# Minibinder design against a Pedobacter N-acetyltransferase domain

A lysine flanked by phenylalanines on a short helix was the most distinctive residue of this site, on an N-acetyltransferase domain-containing protein from an unclassified Pedobacter. The starting design was a helical minibinder of 75 residues.

Target sequence: MYIIRRATIDDVEAIRNIAEKAWLTGHFNSRERQHALLTLEQVYSAEEIKVLLQGKVQCFLLIEDTLQPVGFISWSVEPLAFFIHQTYCLPSTQGKGYVSLLINEVLRIAAQEGKKIVDLKISSTQVNFKYYFNLGFELVTDGIIKRSDKSPAEFLFRRHLP

Starting binder sequence: MSRRERRELRRAAEAYLRAMREALARGDFDRADAIGADEDLLDVMDKAKRDPELRAYYREFMALLRQMGRELKAQ

In silico complex, binder last:
């Protein structure tokens, strides 16, 4: 039994905890794990999430399973587009389709608000092209972004809205 | 880049693209997805994108990814 709702400032710790658990699922070796934790704390701390919510810089949805927050999605709004920034669900919810439920709700909201496109970026370490194609996204023509030789490539996916 | 490096990149790009075309031809979308997400392939394609003599390989890679998207939608 699930419910999707808008996040408020009272949800900052739930969002951080979900992000942390999803971030660490990759089974990093001990050095990579320590680096990953430091990076997460630097760029997605409770304070950063609070700033995003309070400043209306990003919108957040939570998905709750049995009244417990188990996933979230965040996006920013442009005049004709949404940009999805983060989508995380707890590992324990694997197989329940919650990531697709969150994305589809953002698509519905975007259509309701008259947006023409929804964009998202997915790291090459997490990409599943088939998954996003099945959600109706297409790969943007020059949509592979590599910021440095040491960073994973990113793919830009776009969903067009009627 | 050197002539040797360009030759090696061309050989790698052709091998990756051949494998991806074959997977798509038989409808093996899981295999095509795994090939397209391979980090070594992506490094090759990033370098191919930047080289005028190799850029056609990058363009084919992107076309194959979009072909996969169209074929999945048609199911």

All structures and binding changes described here were computed by a prediction model, not measured. Each candidate carried one or more binder mutations and was compared with the reference, meaning the best design up to that point.

## 1. Position 65

Mutating leucine 65 to valine left predicted affinity essentially unchanged. From helix 4, the leucine had packed against the target's Phe129 and Leu139. Valine kept both and also touched Phe133, suggesting that a smaller aliphatic side chain could serve this hydrophobic patch. New polar contacts elsewhere brought no net gain, and the starting design remained the reference.

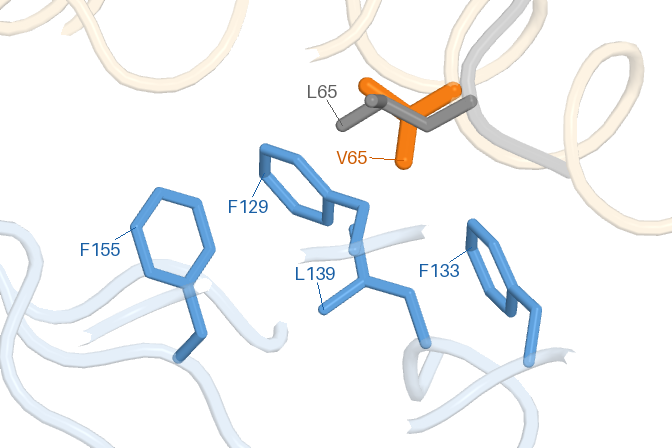
Leucine 65 (gray) to valine (orange), with target Phe129, Phe133, Leu139 and Phe155 in blue. Dashes in these pictures mark polar contacts in a single prediction; a bond that most other predictions lack is treated as absent in the text.

## 2. Position 46

Aspartate 46 to tyrosine increased predicted affinity. Both side chains packed against the target's Lys146 from helix 3, but a ring may offer the lysine's long carbon chain a broader surface. Elsewhere, binder Asp33 gained a hydrogen bond to the backbone of target Lys130, while binder Met62 lost contact with target Thr141. This candidate became the reference.

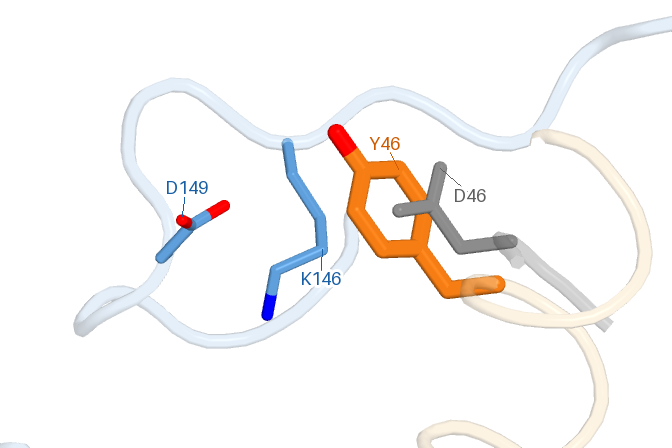
Aspartate 46 to tyrosine, with target Lys146 and Asp149.

## 3. Position 29

Changing phenylalanine 29 to leucine was predicted to be damaging. The ring, on helix 2, had rested against the target's Lys130, which leucine only grazed, and binder Asp33 lost its packing on target Asn128. A flat aromatic face probably suited the lysine better. Phenylalanine was retained.

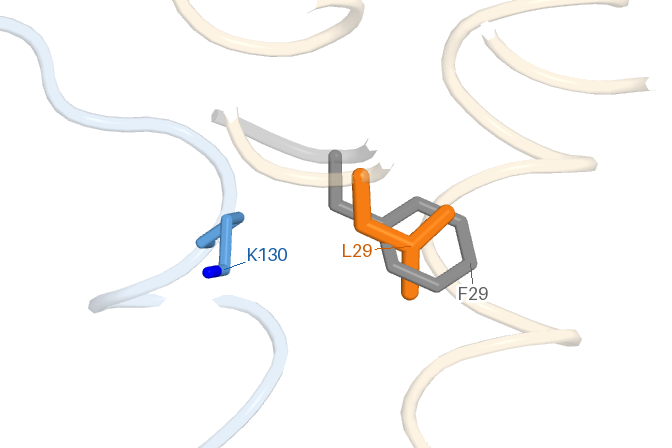
Phenylalanine 29 to leucine, with target Lys130.

## 4. Position 61

Phenylalanine 61 to tyrosine was predicted to be advantageous. Either ring packed against the target's Ile144 from helix 4, and the added hydroxyl made no identified hydrogen bond, so the contacts did not explain the gain. Tyr61 joined Tyr46 in the reference.

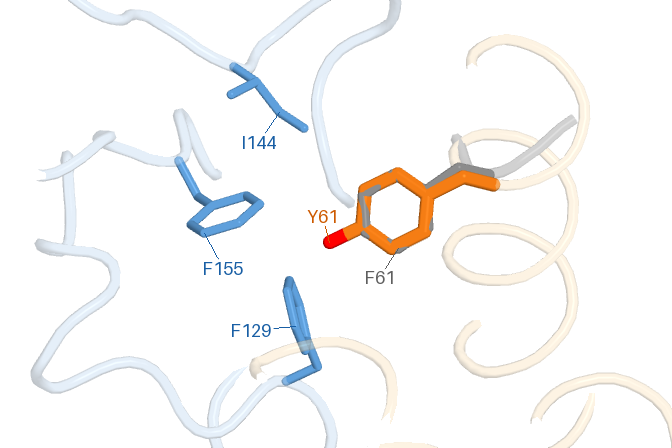
Phenylalanine 61 to tyrosine, with target Phe129, Ile144 and Phe155.

## 5. Positions 33, 68 and 73

This candidate combined aspartate 33 to asparagine, methionine 68 to glutamate and lysine 73 to valine, and predicted affinity decreased sharply. The model could not place the binder with confidence. In the reference, binder Asp33 had hydrogen-bonded to the backbone of target Phe129 and Lys130, Met68 had packed on target Phe129 and Phe133, and Lys73 had no consistent partner. A charge beside those rings was a plausible cost, though no mutation could be singled out. All three were discarded.

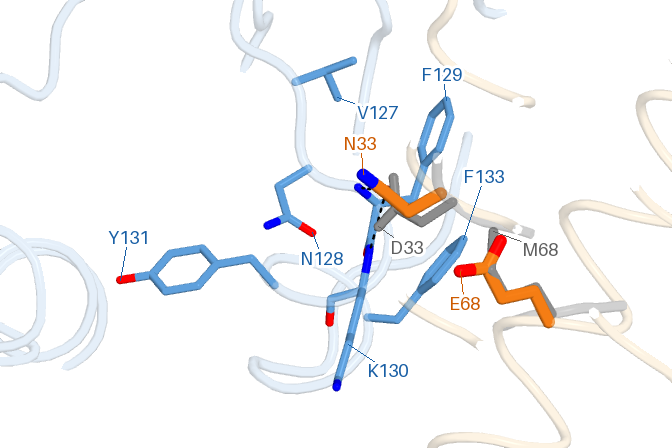
Aspartate 33 to asparagine and methionine 68 to glutamate, with target Asn128, Phe129, Lys130 and Phe133.

## 6. Position 33

On its own, aspartate 33 to asparagine decreased predicted affinity. Asparagine preserved the hydrogen bonds to the backbone of target Phe129 and Lys130 but lost the packing on Asn128 and Phe129. Backbone amides at the start of a helix favor a negative partner, which may explain the preference for aspartate. The loss was smaller than in candidate 5, implying that the other mutations had contributed there. Asp33 stayed.

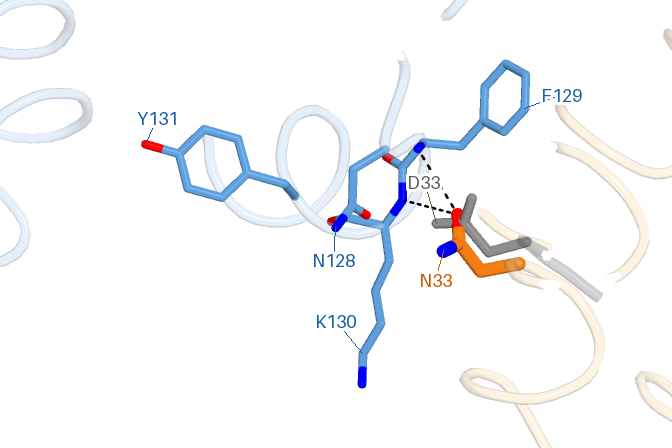
Aspartate 33 to asparagine, with target Asn128, Phe129, Lys130 and Tyr131.

## 7. Position 30

Predicted affinity fell when aspartate 30 was mutated to glutamine. The helix 2 aspartate had formed a salt bridge with the target's Lys130, whereas neutral glutamine made only marginal contact. Losing the charge pair was the likeliest cause, although a hydrogen bond from binder Tyr58 to target Asp142 also disappeared. The mutation was dropped.

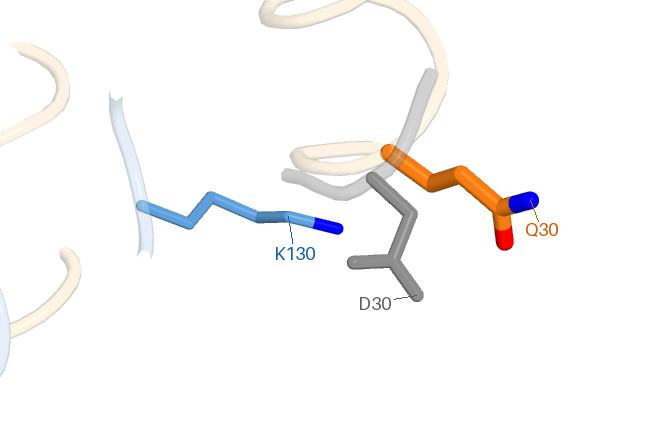
Aspartate 30 to glutamine, with target Lys130.

## 8. Position 65

Leucine 65 to tyrosine was predicted to be severely damaging. Leucine had sat against target Phe129 and Leu139, but with tyrosine no reliable binding arrangement emerged. Since valine had been tolerated, the patch probably lacked room for a large ring with a polar tip. The reference kept leucine.

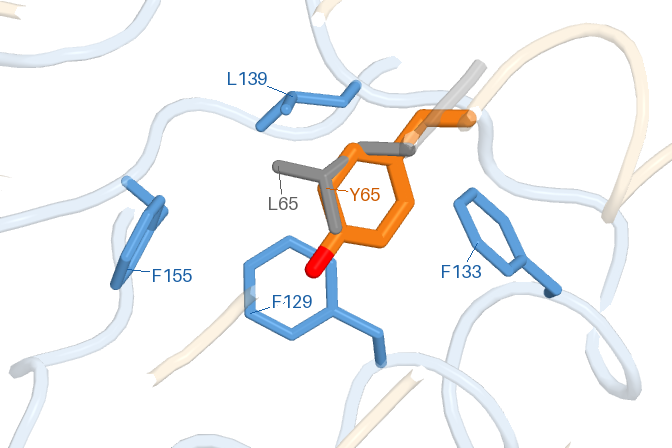
Leucine 65 to tyrosine, with target Phe129, Phe133, Leu139 and Phe155.

## 9. Positions 29, 39 and 42

Together, phenylalanine 29 to tyrosine, glutamate 39 to glutamine and leucine 42 to isoleucine increased predicted affinity. On helix 3, Gln39 gave up the glutamate's salt bridge with target Arg31 and packed on target Thr125. Ile42 kept the leucine's contact with target Phe155 and added Ser124. Tyr29 only brushed target Lys130, as the phenylalanine had by this stage, while binder Asp33 gained packing on that lysine. A closer fit along the Ser124–Thr125 loop may have helped, but the credit could not be divided. All three entered the reference.

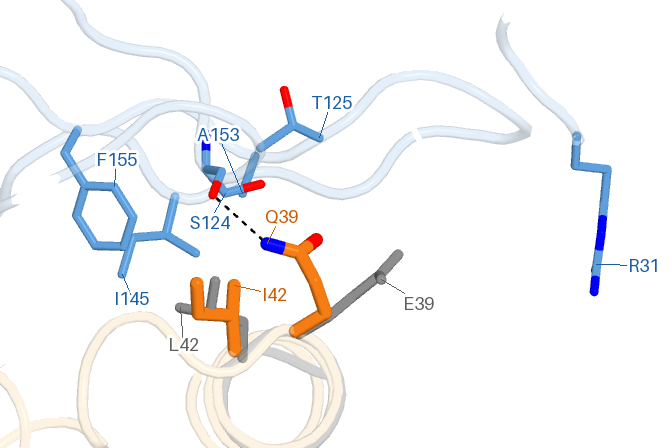
Leucine 42 to isoleucine and glutamate 39 to glutamine, with target Arg31, Ser124, Thr125 and Phe155.

## 10. Position 72

Leucine 72 to isoleucine was predicted to be tolerated, with no clear gain. Near the end of helix 4, isoleucine maintained the packing on target Lys130 and Phe133 and also reached Asn134. Either aliphatic shape seemed adequate, and the reference was unchanged.

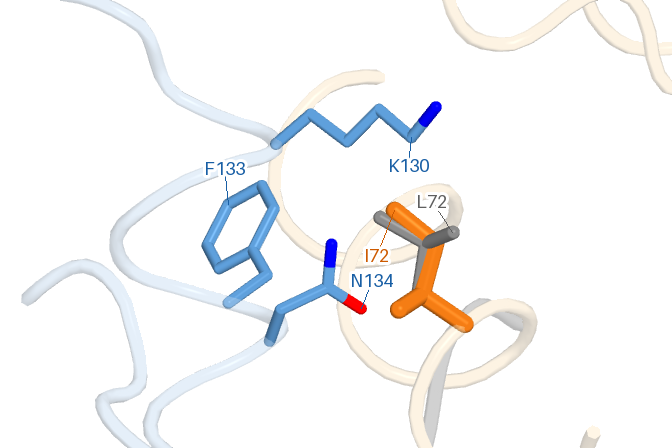
Leucine 72 to isoleucine, with target Lys130, Phe133 and Asn134.

## 11. Positions 43, 46 and 72

A steep decrease in predicted affinity followed aspartate 43 to methionine, tyrosine 46 to serine and leucine 72 to glycine. Position 43 had no stable target contact before or after. Ser46 only skimmed target Ile144, Lys146 and Ala153, where tyrosine had packed on Lys146, and Gly72 lost the contacts with target Lys130 and Phe133. Binder Asp33 also lost some packing. Stripping side chains from separate parts of the interface probably accounted for the decline, and the set was rejected.

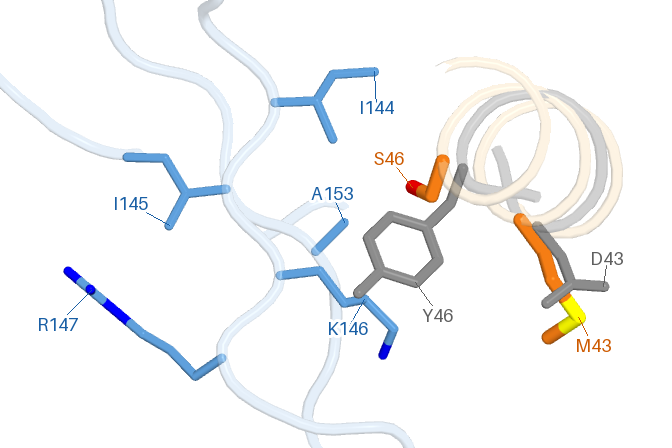
Tyrosine 46 to serine and aspartate 43 to methionine, with target Ile144, Lys146 and Ala153.

## 12. Position 44

Valine 44 to isoleucine made no appreciable difference to predicted affinity. Neither residue engaged the target consistently from this helix 3 position, so the extra carbon presumably had little to add. Valine was kept.

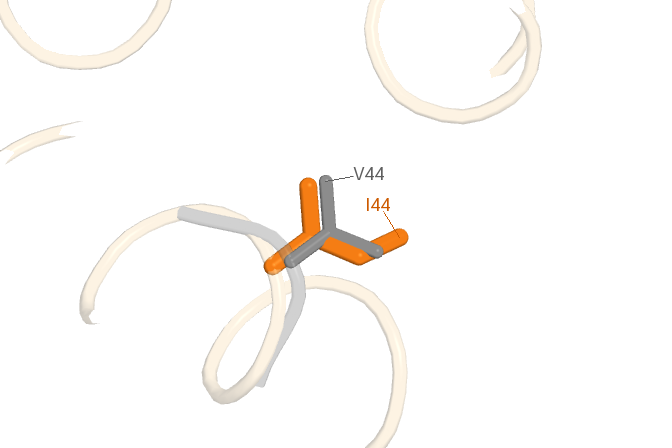
Valine 44 to isoleucine, with no target residue close enough to be drawn.

## 13. Position 29

Mutating tyrosine 29 to glutamate lowered predicted affinity. Tyrosine had lightly touched the target's Lys130, while glutamate formed no lasting contact despite its complementary charge. Taken with the leucine result, this suggested a preference for an aromatic ring, and Tyr29 remained.

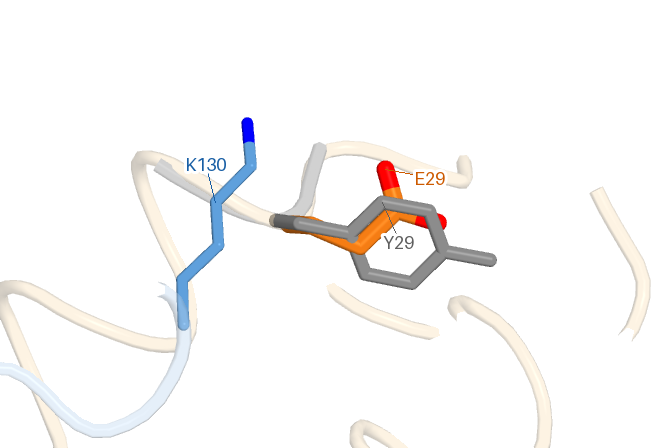
Tyrosine 29 to glutamate, with target Lys130.

## 14. Position 68

Methionine 68 to leucine was predicted to be damaging. Both packed on the target's Phe133, and binder Tyr58 gained contact with target Asp142, so the contacts gave no clear reason. Flexible, unbranched methionine may have fitted the ring better. It stayed in the reference.

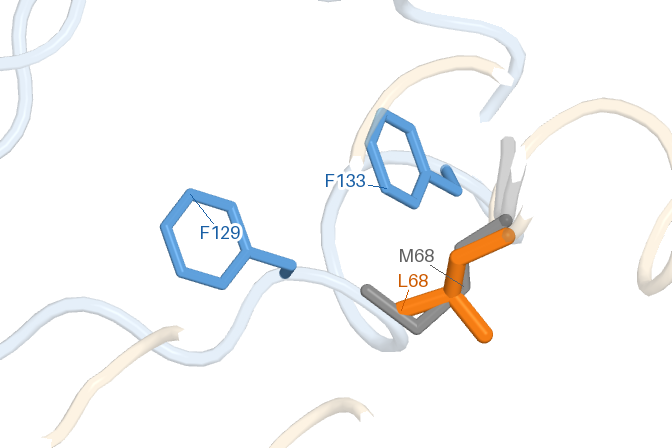
Methionine 68 to leucine, with target Phe129 and Phe133.

## 15. Positions 49, 58 and 72

With lysine 49 to valine, tyrosine 58 to histidine and leucine 72 to isoleucine, predicted affinity held about level. Val49 lost the lysine's faint contact with target Asp142. His58 packed on target Gly143 and Ile144 and hydrogen-bonded to the Ile144 backbone, where tyrosine had only grazed the loop. Ile72 again reached target Asn134. Other contacts appeared, including a hydrogen bond from binder Tyr46 to target Asp149, but binder Asp33 lost its packing on target Phe129. Gains and losses may have cancelled, and none of the mutations was adopted.

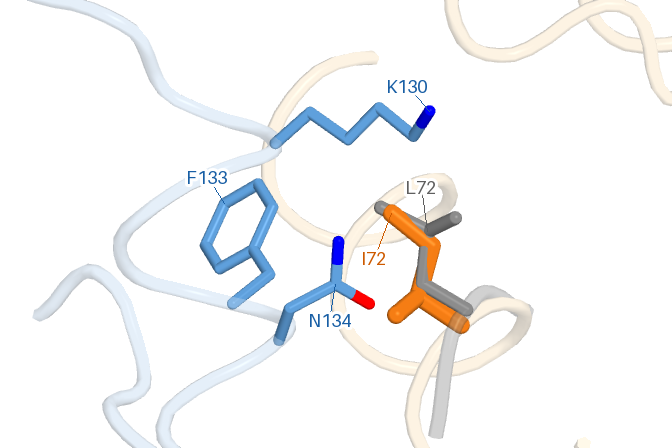
Leucine 72 to isoleucine, with target Lys130, Phe133 and Asn134.

## 16. Positions 39, 49 and 68

Glutamine 39 to asparagine, lysine 49 to leucine and methionine 68 to aspartate greatly decreased predicted affinity. No dependable complex was modelled. Previously, Gln39 had packed on target Thr125, Lys49 had grazed target Asp142 and Met68 had packed on target Phe133. As in candidate 5, an acid at position 68 was a likely culprit, but it was never tested alone. The reference stood.

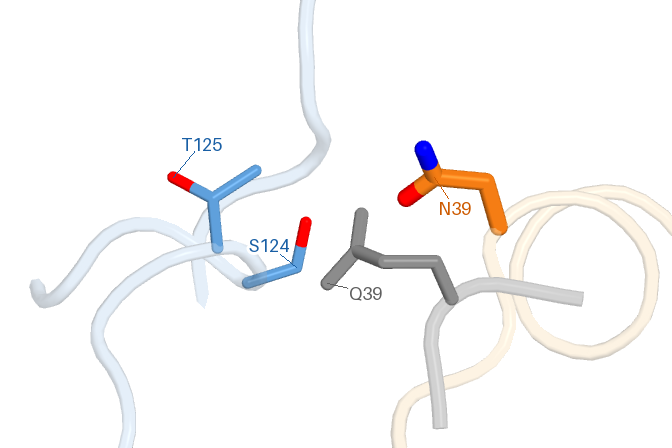
Glutamine 39 to asparagine, with target Ser124 and Thr125.

## The final design and what the target favored

Candidate 9 was the best overall, carrying Tyr29, Gln39, Ile42, Tyr46 and Tyr61. Its predicted affinity was far higher than the starting design's, and its interface was modelled with confidence.

Final binder sequence: MSRRERRELRRAAEAYLRAMREALARGDYDRADAIGADQDLIDVMYKAKRDPELRAYYREYMALLRQMGRELKAQ

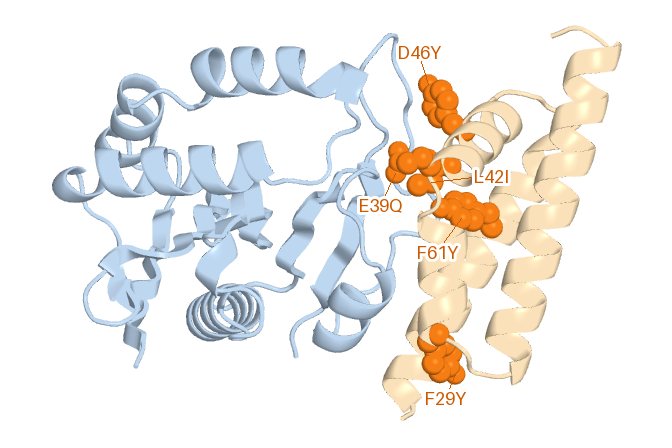
The final complex, with the target in pale blue, the binder in pale orange and side chains that differ from the start as orange spheres.

Around the target's Phe129 and Lys130, the predictions favored two binder acids: Asp30 for the salt bridge and Asp33 for the backbone hydrogen bonds. An aromatic ring was preferred at position 29.

The target's hydrophobic patch of Phe129, Phe133 and Leu139 suited nonpolar binder side chains: leucine or valine at 65, methionine at 68 and leucine or isoleucine at 72. Binder Ala37 and Met62 added packing, while Arg66 hydrogen-bonded to target Thr141 and the Leu139 backbone.

Tyrosine was favored at binder position 46, against target Lys146, and at 61, which lay against target Phe155 in the final model. Gln39 and Ile42 covered the target's Ser124–Thr125 loop, though they were supported only as part of a group.

The predictions argued against neutral amides at 30 or 33, leucine or glutamate at 29, tyrosine at 65 and leucine at 68. On the weaker evidence of combined mutations, they also disfavored acids at 68 and very small residues at 46 and 72.